# Minibinder substitutions against RNA polymerase sigma factor SigM

The target was RNA polymerase sigma factor SigM from Bacillota.

Target sequence: MIAGLYRRYAPELVRYIRKYTEDQAAAEDIVQETFVRGMEHGSQLDMLEESQRRAWLYRTTKNICIDRARRAQAEPPWEGEAFQNDDLTKPMVMQLCEILEPQDRAMFWLRYFEDYTAAELGEMFGIPAATVRSRMLNARRRLQKYYPEIKR

Starting binder: QSEEGQRIKERLIRSLSSLRKNFSEEGFREAKREFKRNKSKLSPEQAAEILQNLLILIVYFLPPD

This is the structural model for those sequences.
Amino acid sequence: MIAGLYRRYAPELVRYIRKYTEDQAAAEDIVQETFVRGMEHGSQLDMLEESQRRAWLYRTTKNICIDRARRAQAEPPWEGEAFQNDDLTKPMVMQLCEILEPQDRAMFWLRYFEDYTAAELGEMFGIPAATVRSRMLNARRRLQKYYPEIKR
Amino acid sequence: QSEEGQRIKERLIRSLSSLRKNFSEEGFREAKREFKRNKSKLSPEQAAEILQNLLILIVYFLPPD
């Protein structure tokens, strides 16, 4: 599924972000990183309708571009890593939240671990921000029934 | 060293436990930042324990949007 999304959307994403980058290679690199994140969020993308997948791809591409602009100016928040534990964070959270419906699990991760706002998620998923907020409230309530097991 | 990972975990767990008693959104954001800054120094088991505590704060203590 992700390879099909790449073939369909990569050219338009590159065109979209190109004017915010120094050259074509930088734009292509940002779009490649977008699809790497798409693989990390694969089950979340599988749940979305096509228009929602497209919106997610555009938002993610823009956010990577913004992050790179910040890094070019800011000091690194960390330096040379002796080991990489951060690539396990998302799988662990997905396991802990597996009682959520897949779309709500995706939104939950983006809201609380990637720090997207309800408004940003509303644009991304094609729904009102208030609907995002009510779904996240529901997700938290469903996880509360699960949480005595998590606390152990 | 791996002792540093254990000390980081213990410090974060104490902070998260304190937030369960006296929650603040600023404290929650700071705990998330500290985890992100230090996660490369943590074993998978140490990271999982911190993540479970972060989820407890999100689910029970973070105010609704």

All structures and binding outcomes here are predictions from modelled interfaces, not measurements.

## 1. Ile58Trp/Leu62Phe

Ile58Trp/Leu62Phe was predicted to destabilize the complex relative to the starting binder, the initial template. In binder helix 3, Ile58 had packed against target Phe108, Tyr112 and Phe113. Tryptophan lost Phe113 and the backbone hydrogen bond to target Arg140, while Phe62 in the following loop lost leucine's packing on Tyr112. The rings may have been too bulky together, despite new contacts elsewhere.

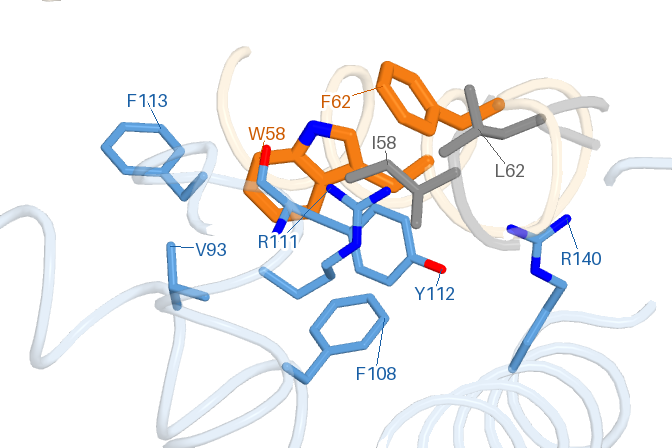
Ile58Trp/Leu62Phe near target Phe108, Tyr112, Phe113 and Arg140, with old side chains gray, new ones orange and target residues blue. Here and below, any dashes link polar atoms that lie close in one sampled model; only those that persist from model to model count as bonds in the text.

## 2. Leu42Pro

With Leu42Pro, the binder was expected to stick about as tightly as before. This loop leucine had only grazed target Phe83, and proline made no lasting contact, so there was apparently little to lose. The template stayed.

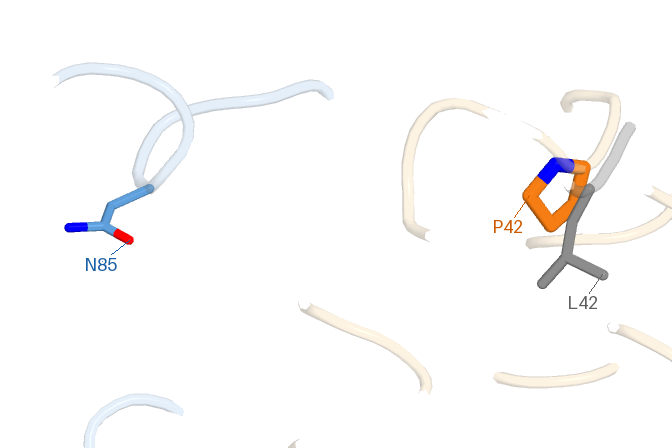
Leu42Pro with target Asn85.

## 3. Gln52Asp/Pro63Val

Compared with the template, Gln52Asp/Pro63Val was predicted to reduce affinity. Position 52 in helix 3 traded packing on target Leu96 for a hydrogen bond to target Tyr147. Loop position 63 lost its backbone hydrogen bond to target Arg140, and the binder shifted. The new bond evidently did not compensate, though neither substitution could be blamed alone.

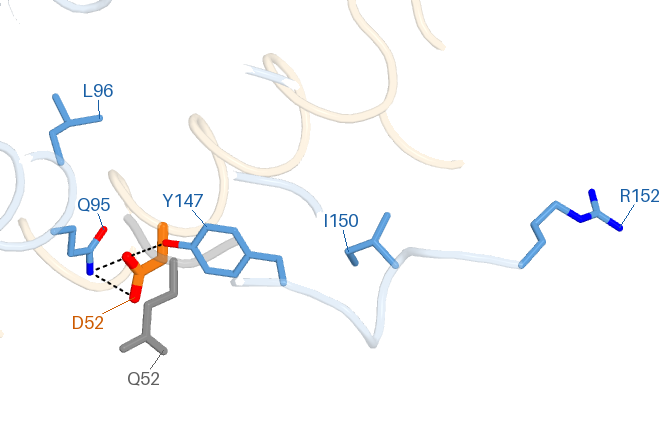
Gln52Asp near target Leu96 and Tyr147.

## 4. Ala47Leu/Leu55Glu

Ala47Leu/Leu55Glu lowered predicted affinity sharply, and the binder could not be placed reliably. Within helix 3, Ala47 had made no lasting contact, whereas Leu55 had rested on target Leu96 and Phe108. Burying a carboxylate among those nonpolar side chains would be costly, making Glu55 the likelier cause.

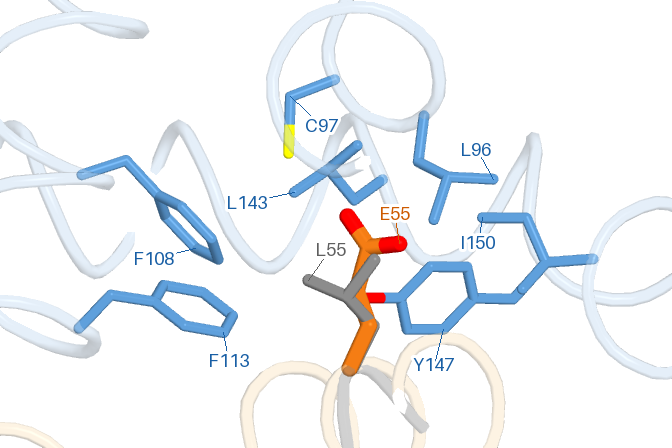
Leu55Glu laid onto the earlier design's pose, near target Leu96, Phe108 and Leu143.

## 5. Leu62Met

The computed outcome of Leu62Met was a more stable complex, and this variant became the template. Like leucine, the loop methionine packed on target Tyr112 and hydrogen-bonded through its backbone to target Arg140. The unchanged contacts did not explain the gain, although a flexible, unbranched chain may have fitted more comfortably.

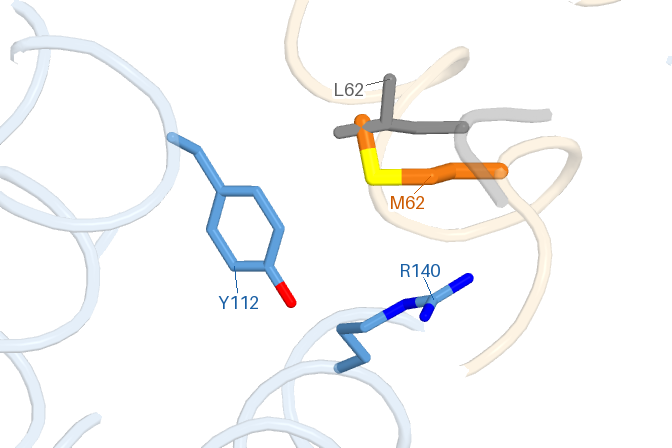
Leu62Met with target Tyr112 and Arg140.

## 6. Lys39Arg/Leu55Ser

Put simply, Lys39Arg/Leu55Ser made the modelled binder stick far less tightly. Lys39 in helix 2 had only brushed target Thr89, and arginine made no lasting contact. Ser55 gave up leucine's packing on target Leu96 and Phe108 and merely grazed Phe113. The small polar side chain probably left a hydrophobic site unfilled.

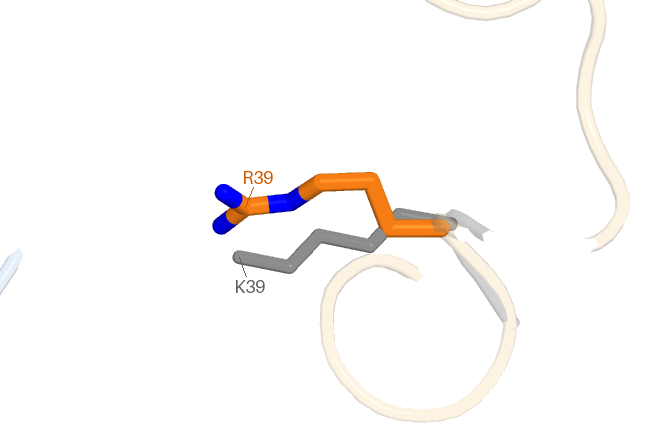
Lys39Arg with the old binder laid onto the new pose and no target residue close enough to draw.

## 7. Pro64Trp

Against the template, Pro64Trp was predicted to weaken binding. Near the binder's C-terminus, proline had lightly touched target Arg140, whereas tryptophan packed on both Arg140 and Leu137. The added contact did not explain the decline. Proline's restraint on the loop may have been worth more.

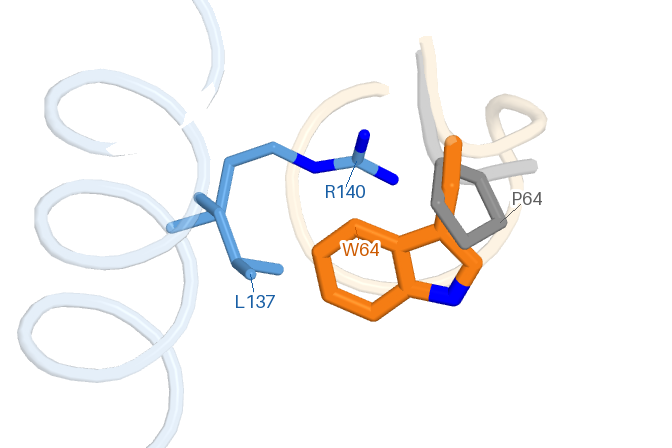
Pro64Trp with target Leu137 and Arg140.

## 8. Lys32Tyr/Ser43Trp

Lys32Tyr/Ser43Trp raised predicted affinity and became the template. In helix 2, Lys32 had formed a salt bridge with target Asp115 and a hydrogen bond to the backbone of target Tyr112. Tyrosine instead packed on target Phe113, while binder Arg29 took over the bond to Tyr112, despite approaching the like-charged target Arg111. Loop position 43 made no lasting contact in either form. Aromatic packing was a plausible source of the gain, but it was not isolated.

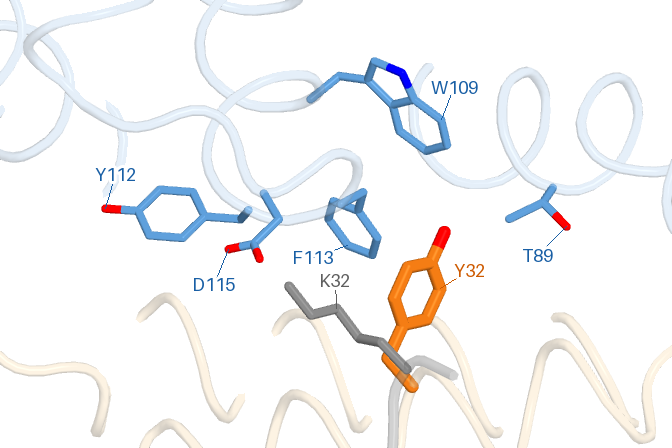
Lys32Tyr near target Tyr112, Phe113 and Asp115.

## 9. Arg29Met/Leu51Ile

The outcome of Arg29Met/Leu51Ile was a much less stable modelled complex. In helix 2, Met29 still touched target Asp115 but lost arginine's salt bridge to it and hydrogen bonds to the backbones of target Arg111 and Tyr112. In helix 3, Ile51 kept target Thr89 and Met92 but lost Val93, and binder Leu55 lost target Cys97 and Tyr147. Both the missing polar bonds and the altered packing could have contributed.

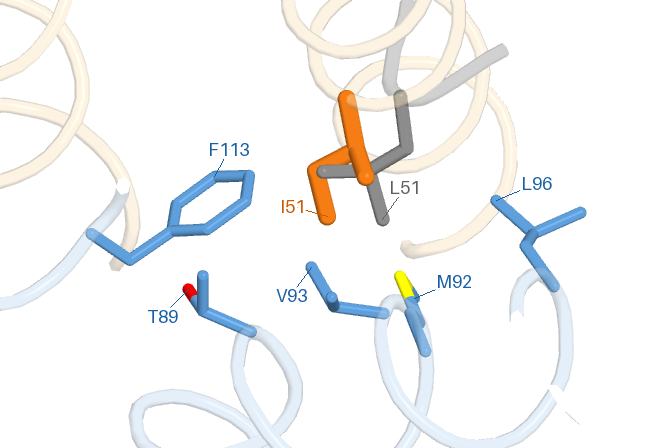
Leu51Ile near target Thr89, Met92 and Val93.

## 10. Met62Asp

With Met62Asp, the binder was expected to hold far less tightly. Aspartate lost both the packing on target Tyr112 and the backbone bond to target Arg140. The binder shifted, breaking links from its Arg29, Ile58 and Asp65 to target Tyr112, Arg140 and Arg111, respectively. A short, charged side chain seemed unable to anchor this loop against an aromatic ring.

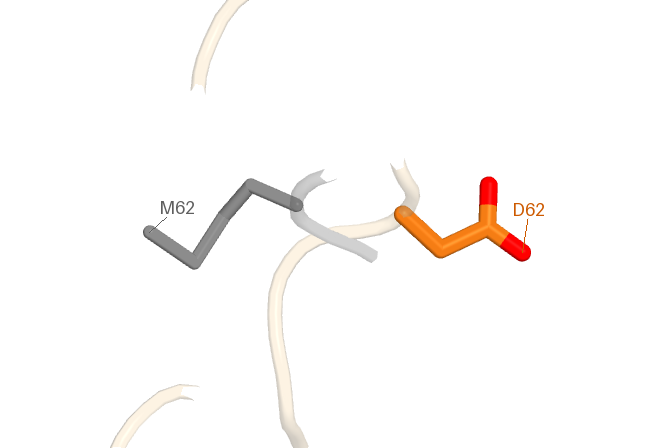
Met62Asp with the old binder laid onto the new pose and no target residue close enough to draw.

## 11. Gln52Thr

Relative to the template, Gln52Thr was predicted to roughly preserve affinity. Glutamine had only skimmed target Leu96 and Tyr147. Threonine packed on Tyr147, and binder Tyr60 gained contact with target Pro148, without a clear benefit. Gln52 was retained.

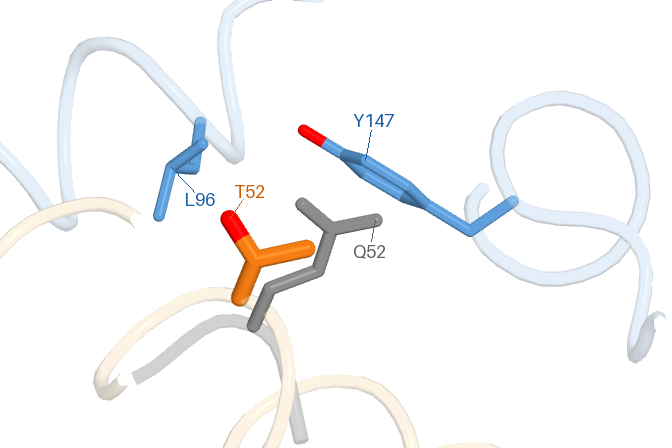
Gln52Thr with target Leu96 and Tyr147.

## 12. Lys39Ile/Val59Gln

Lys39Ile/Val59Gln cut predicted affinity severely and left the binding position uncertain. Lys39 had touched target Asn85 and formed a salt bridge with target Asp86, which isoleucine could not reproduce. Val59 in helix 3 had packed on target Leu143 and Gln144, with a backbone hydrogen bond to the latter. Glutamine may have been too long and polar there, but the effects could not be separated.

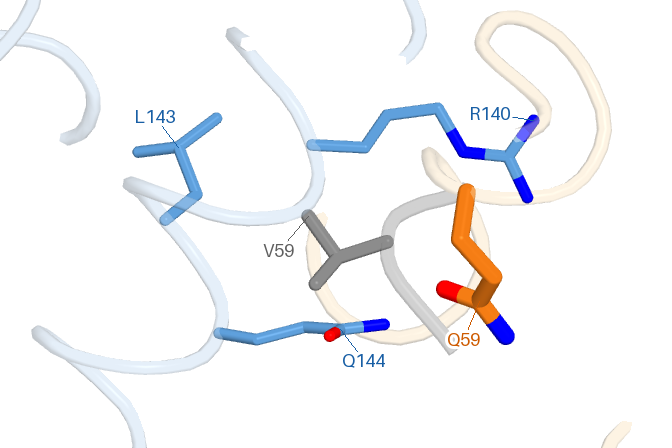
Val59Gln laid onto the earlier design's pose, with target Arg140, Leu143 and Gln144.

## 13. Leu55Lys/Phe61Leu

Leu55Lys/Phe61Leu was computed to destabilize the complex greatly, with no dependable binding position. Leu55 had sat against target Cys97, Phe108 and Tyr147, while Phe61 at the end of helix 3 had only grazed target Arg140. Together with the glutamate variant, this suggested that the site around position 55 disfavored either charge.

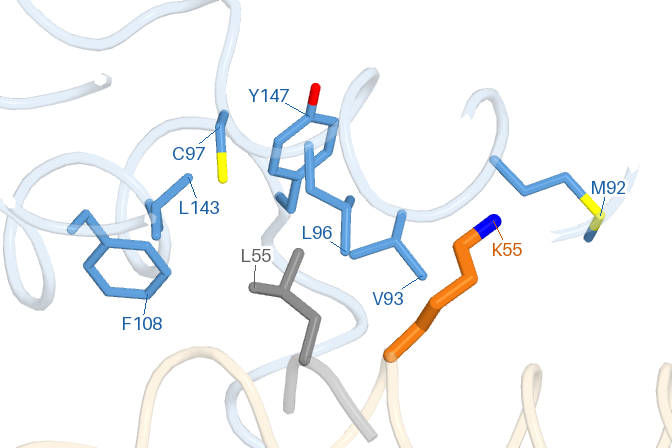
Leu55Lys near target Cys97, Phe108 and Tyr147.

## 14. Arg20Trp/Phe28Met

In short, Arg20Trp/Phe28Met loosened the binder's predicted hold. Arg20 in helix 1 had hydrogen-bonded to the backbone of target Lys151, whereas tryptophan only brushed Glu149 and Ile150. Met28 in helix 2 lost phenylalanine's light contact with target Tyr112. Binder Arg29 also lost its bond to Tyr112, and binder Ile58 its packing on target Phe108, so the disturbance appeared to spread.

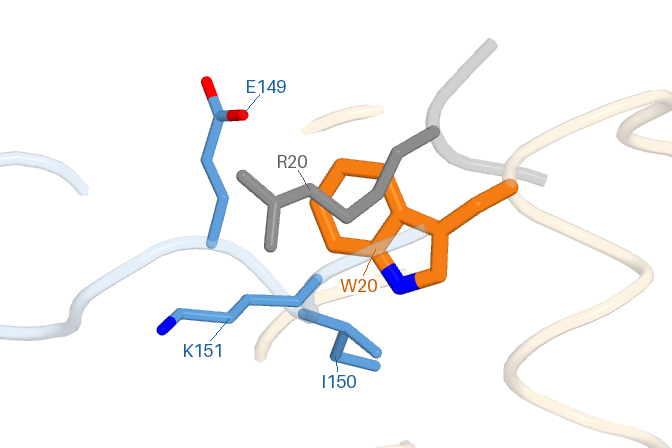
Arg20Trp with target Glu149, Ile150 and Lys151.

## 15. Lys41Leu/Ala47Gln

Compared with the template, Lys41Leu/Ala47Gln was predicted to enhance affinity, and both substitutions were carried forward. Position 41 at the end of helix 2 made no lasting target contact either way. Gln47 packed on target Met92, as alanine had in this template. The longer side chain may have covered Met92 better, but the contacts did not explain the gain.

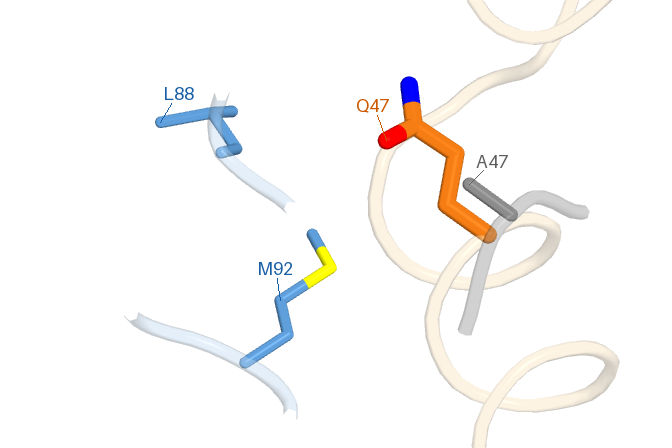
Ala47Gln with target Leu88 and Met92.

## 16. Tyr60Phe

Tyr60Phe left predicted affinity about the same. In helix 3, tyrosine had hydrogen-bonded to the backbones of target Gln144 and Tyr147 and packed on Gln144, Glu149 and Lys151. Of these, phenylalanine kept only the packing on Gln144, suggesting that the hydroxyl's bonds brought little net benefit. The template kept Tyr60.

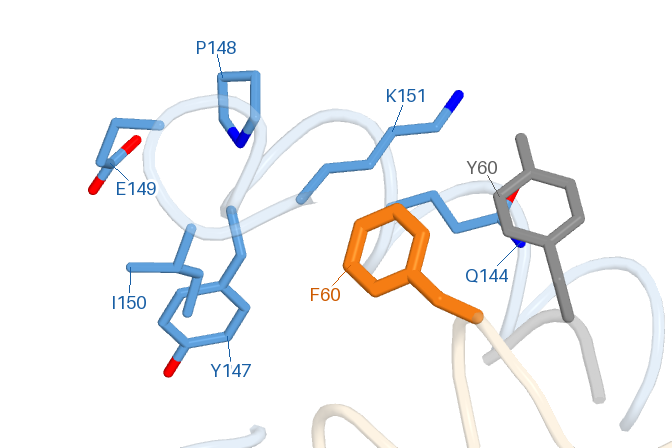
Tyr60Phe near target Gln144, Tyr147, Glu149 and Lys151.

## 17. Glu4Arg/Ser40His

The computed outcome of Glu4Arg/Ser40His was an essentially unchanged complex stability. Neither position 4 in helix 1 nor position 40 in helix 2 made lasting target contact before or after, which probably explained the tolerance. Neither substitution was kept.

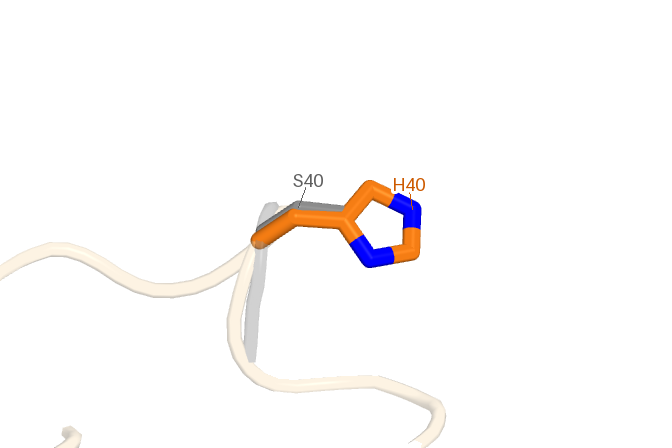
Ser40His, with no target residue close enough to draw.

## 18. Glu4Arg/Leu51Ala

With Glu4Arg/Leu51Ala, the binder was expected to stick much less tightly. Leu51 had spanned target Thr89, Met92 and Val93, but alanine scarcely reached Val93. The binder shifted, and its Tyr32 and Lys39 lost target Thr89. Arg4 again made no lasting contact and had been tolerated in the previous variant, pointing to the loss of leucine's bulk.

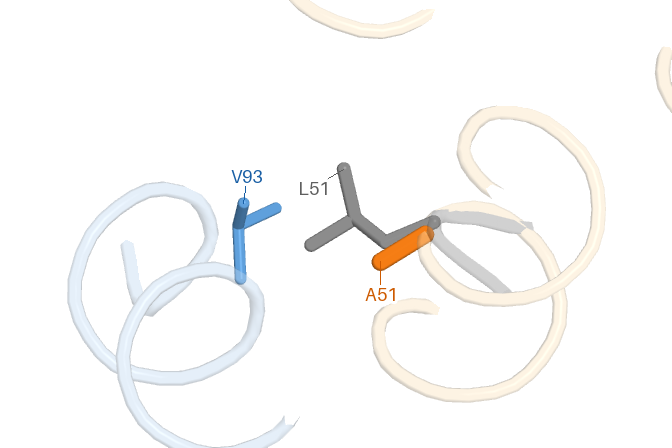
Leu51Ala with target Val93, the old binder laid onto the new pose.

## 19. Leu51Trp/Leu55Trp

Against the template, Leu51Trp/Leu55Trp was predicted to reduce affinity greatly. Trp51 kept target Met92 but exchanged Thr89 and Val93 for Trp109 and Phe113. Trp55 kept target Phe108 but exchanged Cys97 and Tyr147 for Leu96, Phe113 and Leu143. The binder shifted, and its Lys39 lost a salt bridge to target Asp87 and a hydrogen bond to Thr89. The rings were probably too large together to let helix 3 seat as before.

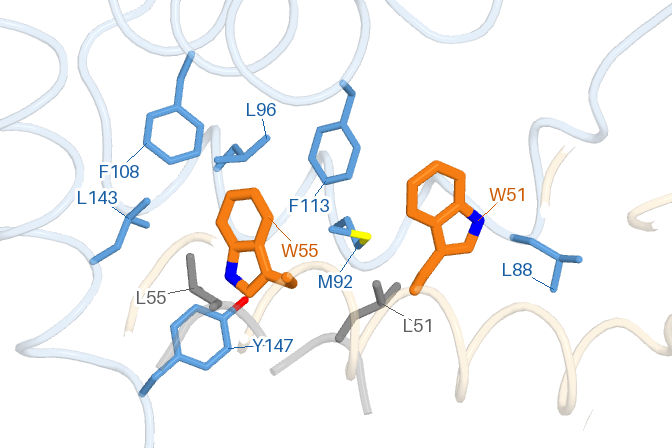
Leu51Trp/Leu55Trp near target Met92, Leu96, Phe108, Phe113 and Leu143.

## What the predictions favor

The best design was variant 15, which carried Lys32Tyr/Lys41Leu/Ser43Trp/Ala47Gln/Leu62Met. It had a confidently modelled interface and was predicted to bind far better than the starting binder.

Final binder: QSEEGQRIKERLIRSLSSLRKNFSEEGFREAYREFKRNKSLLWPEQQAEILQNLLILIVYFMPPD

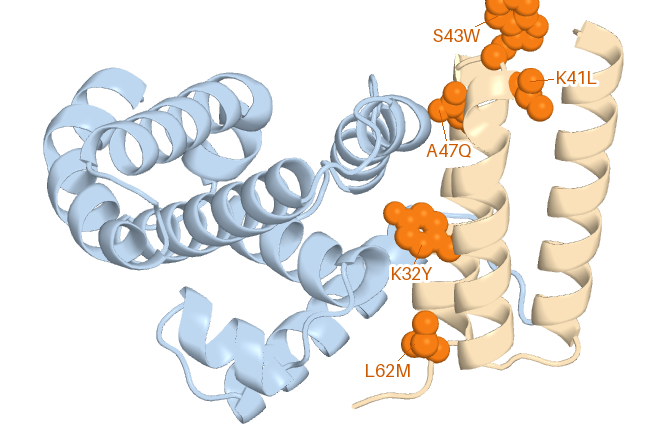
The whole final complex, with the target pale blue, the binder pale orange and side chains that differ from the start as orange spheres.

The predictions favored medium-sized aliphatic side chains along binder helix 3. Leu51 covered target Thr89, Met92 and Val93, and Leu55 met Cys97, Phe108 and Tyr147. Ile58 lay against target Phe108, Tyr112 and Phe113, and Val59 against Arg140, Leu143 and Gln144. In the following loop, methionine was preferred at 62 beside target Tyr112, and proline over tryptophan at 64.

Around this core, the favored design placed aromatic Tyr32 on target Phe113 and Gln47 on target Met92, with basic Arg29 and Lys39 opposite target Asp115 and Asp87. None of these was tested alone. Binder position 52 tolerated threonine, and 60 tolerated phenylalanine.

The predictions argued against charge at binder positions 55 and 62, shrinking 51 or 55, polarity at 59, and crowding the core with tryptophan, although most of this evidence came from paired substitutions. Side-chain fit appeared to matter more than added contact.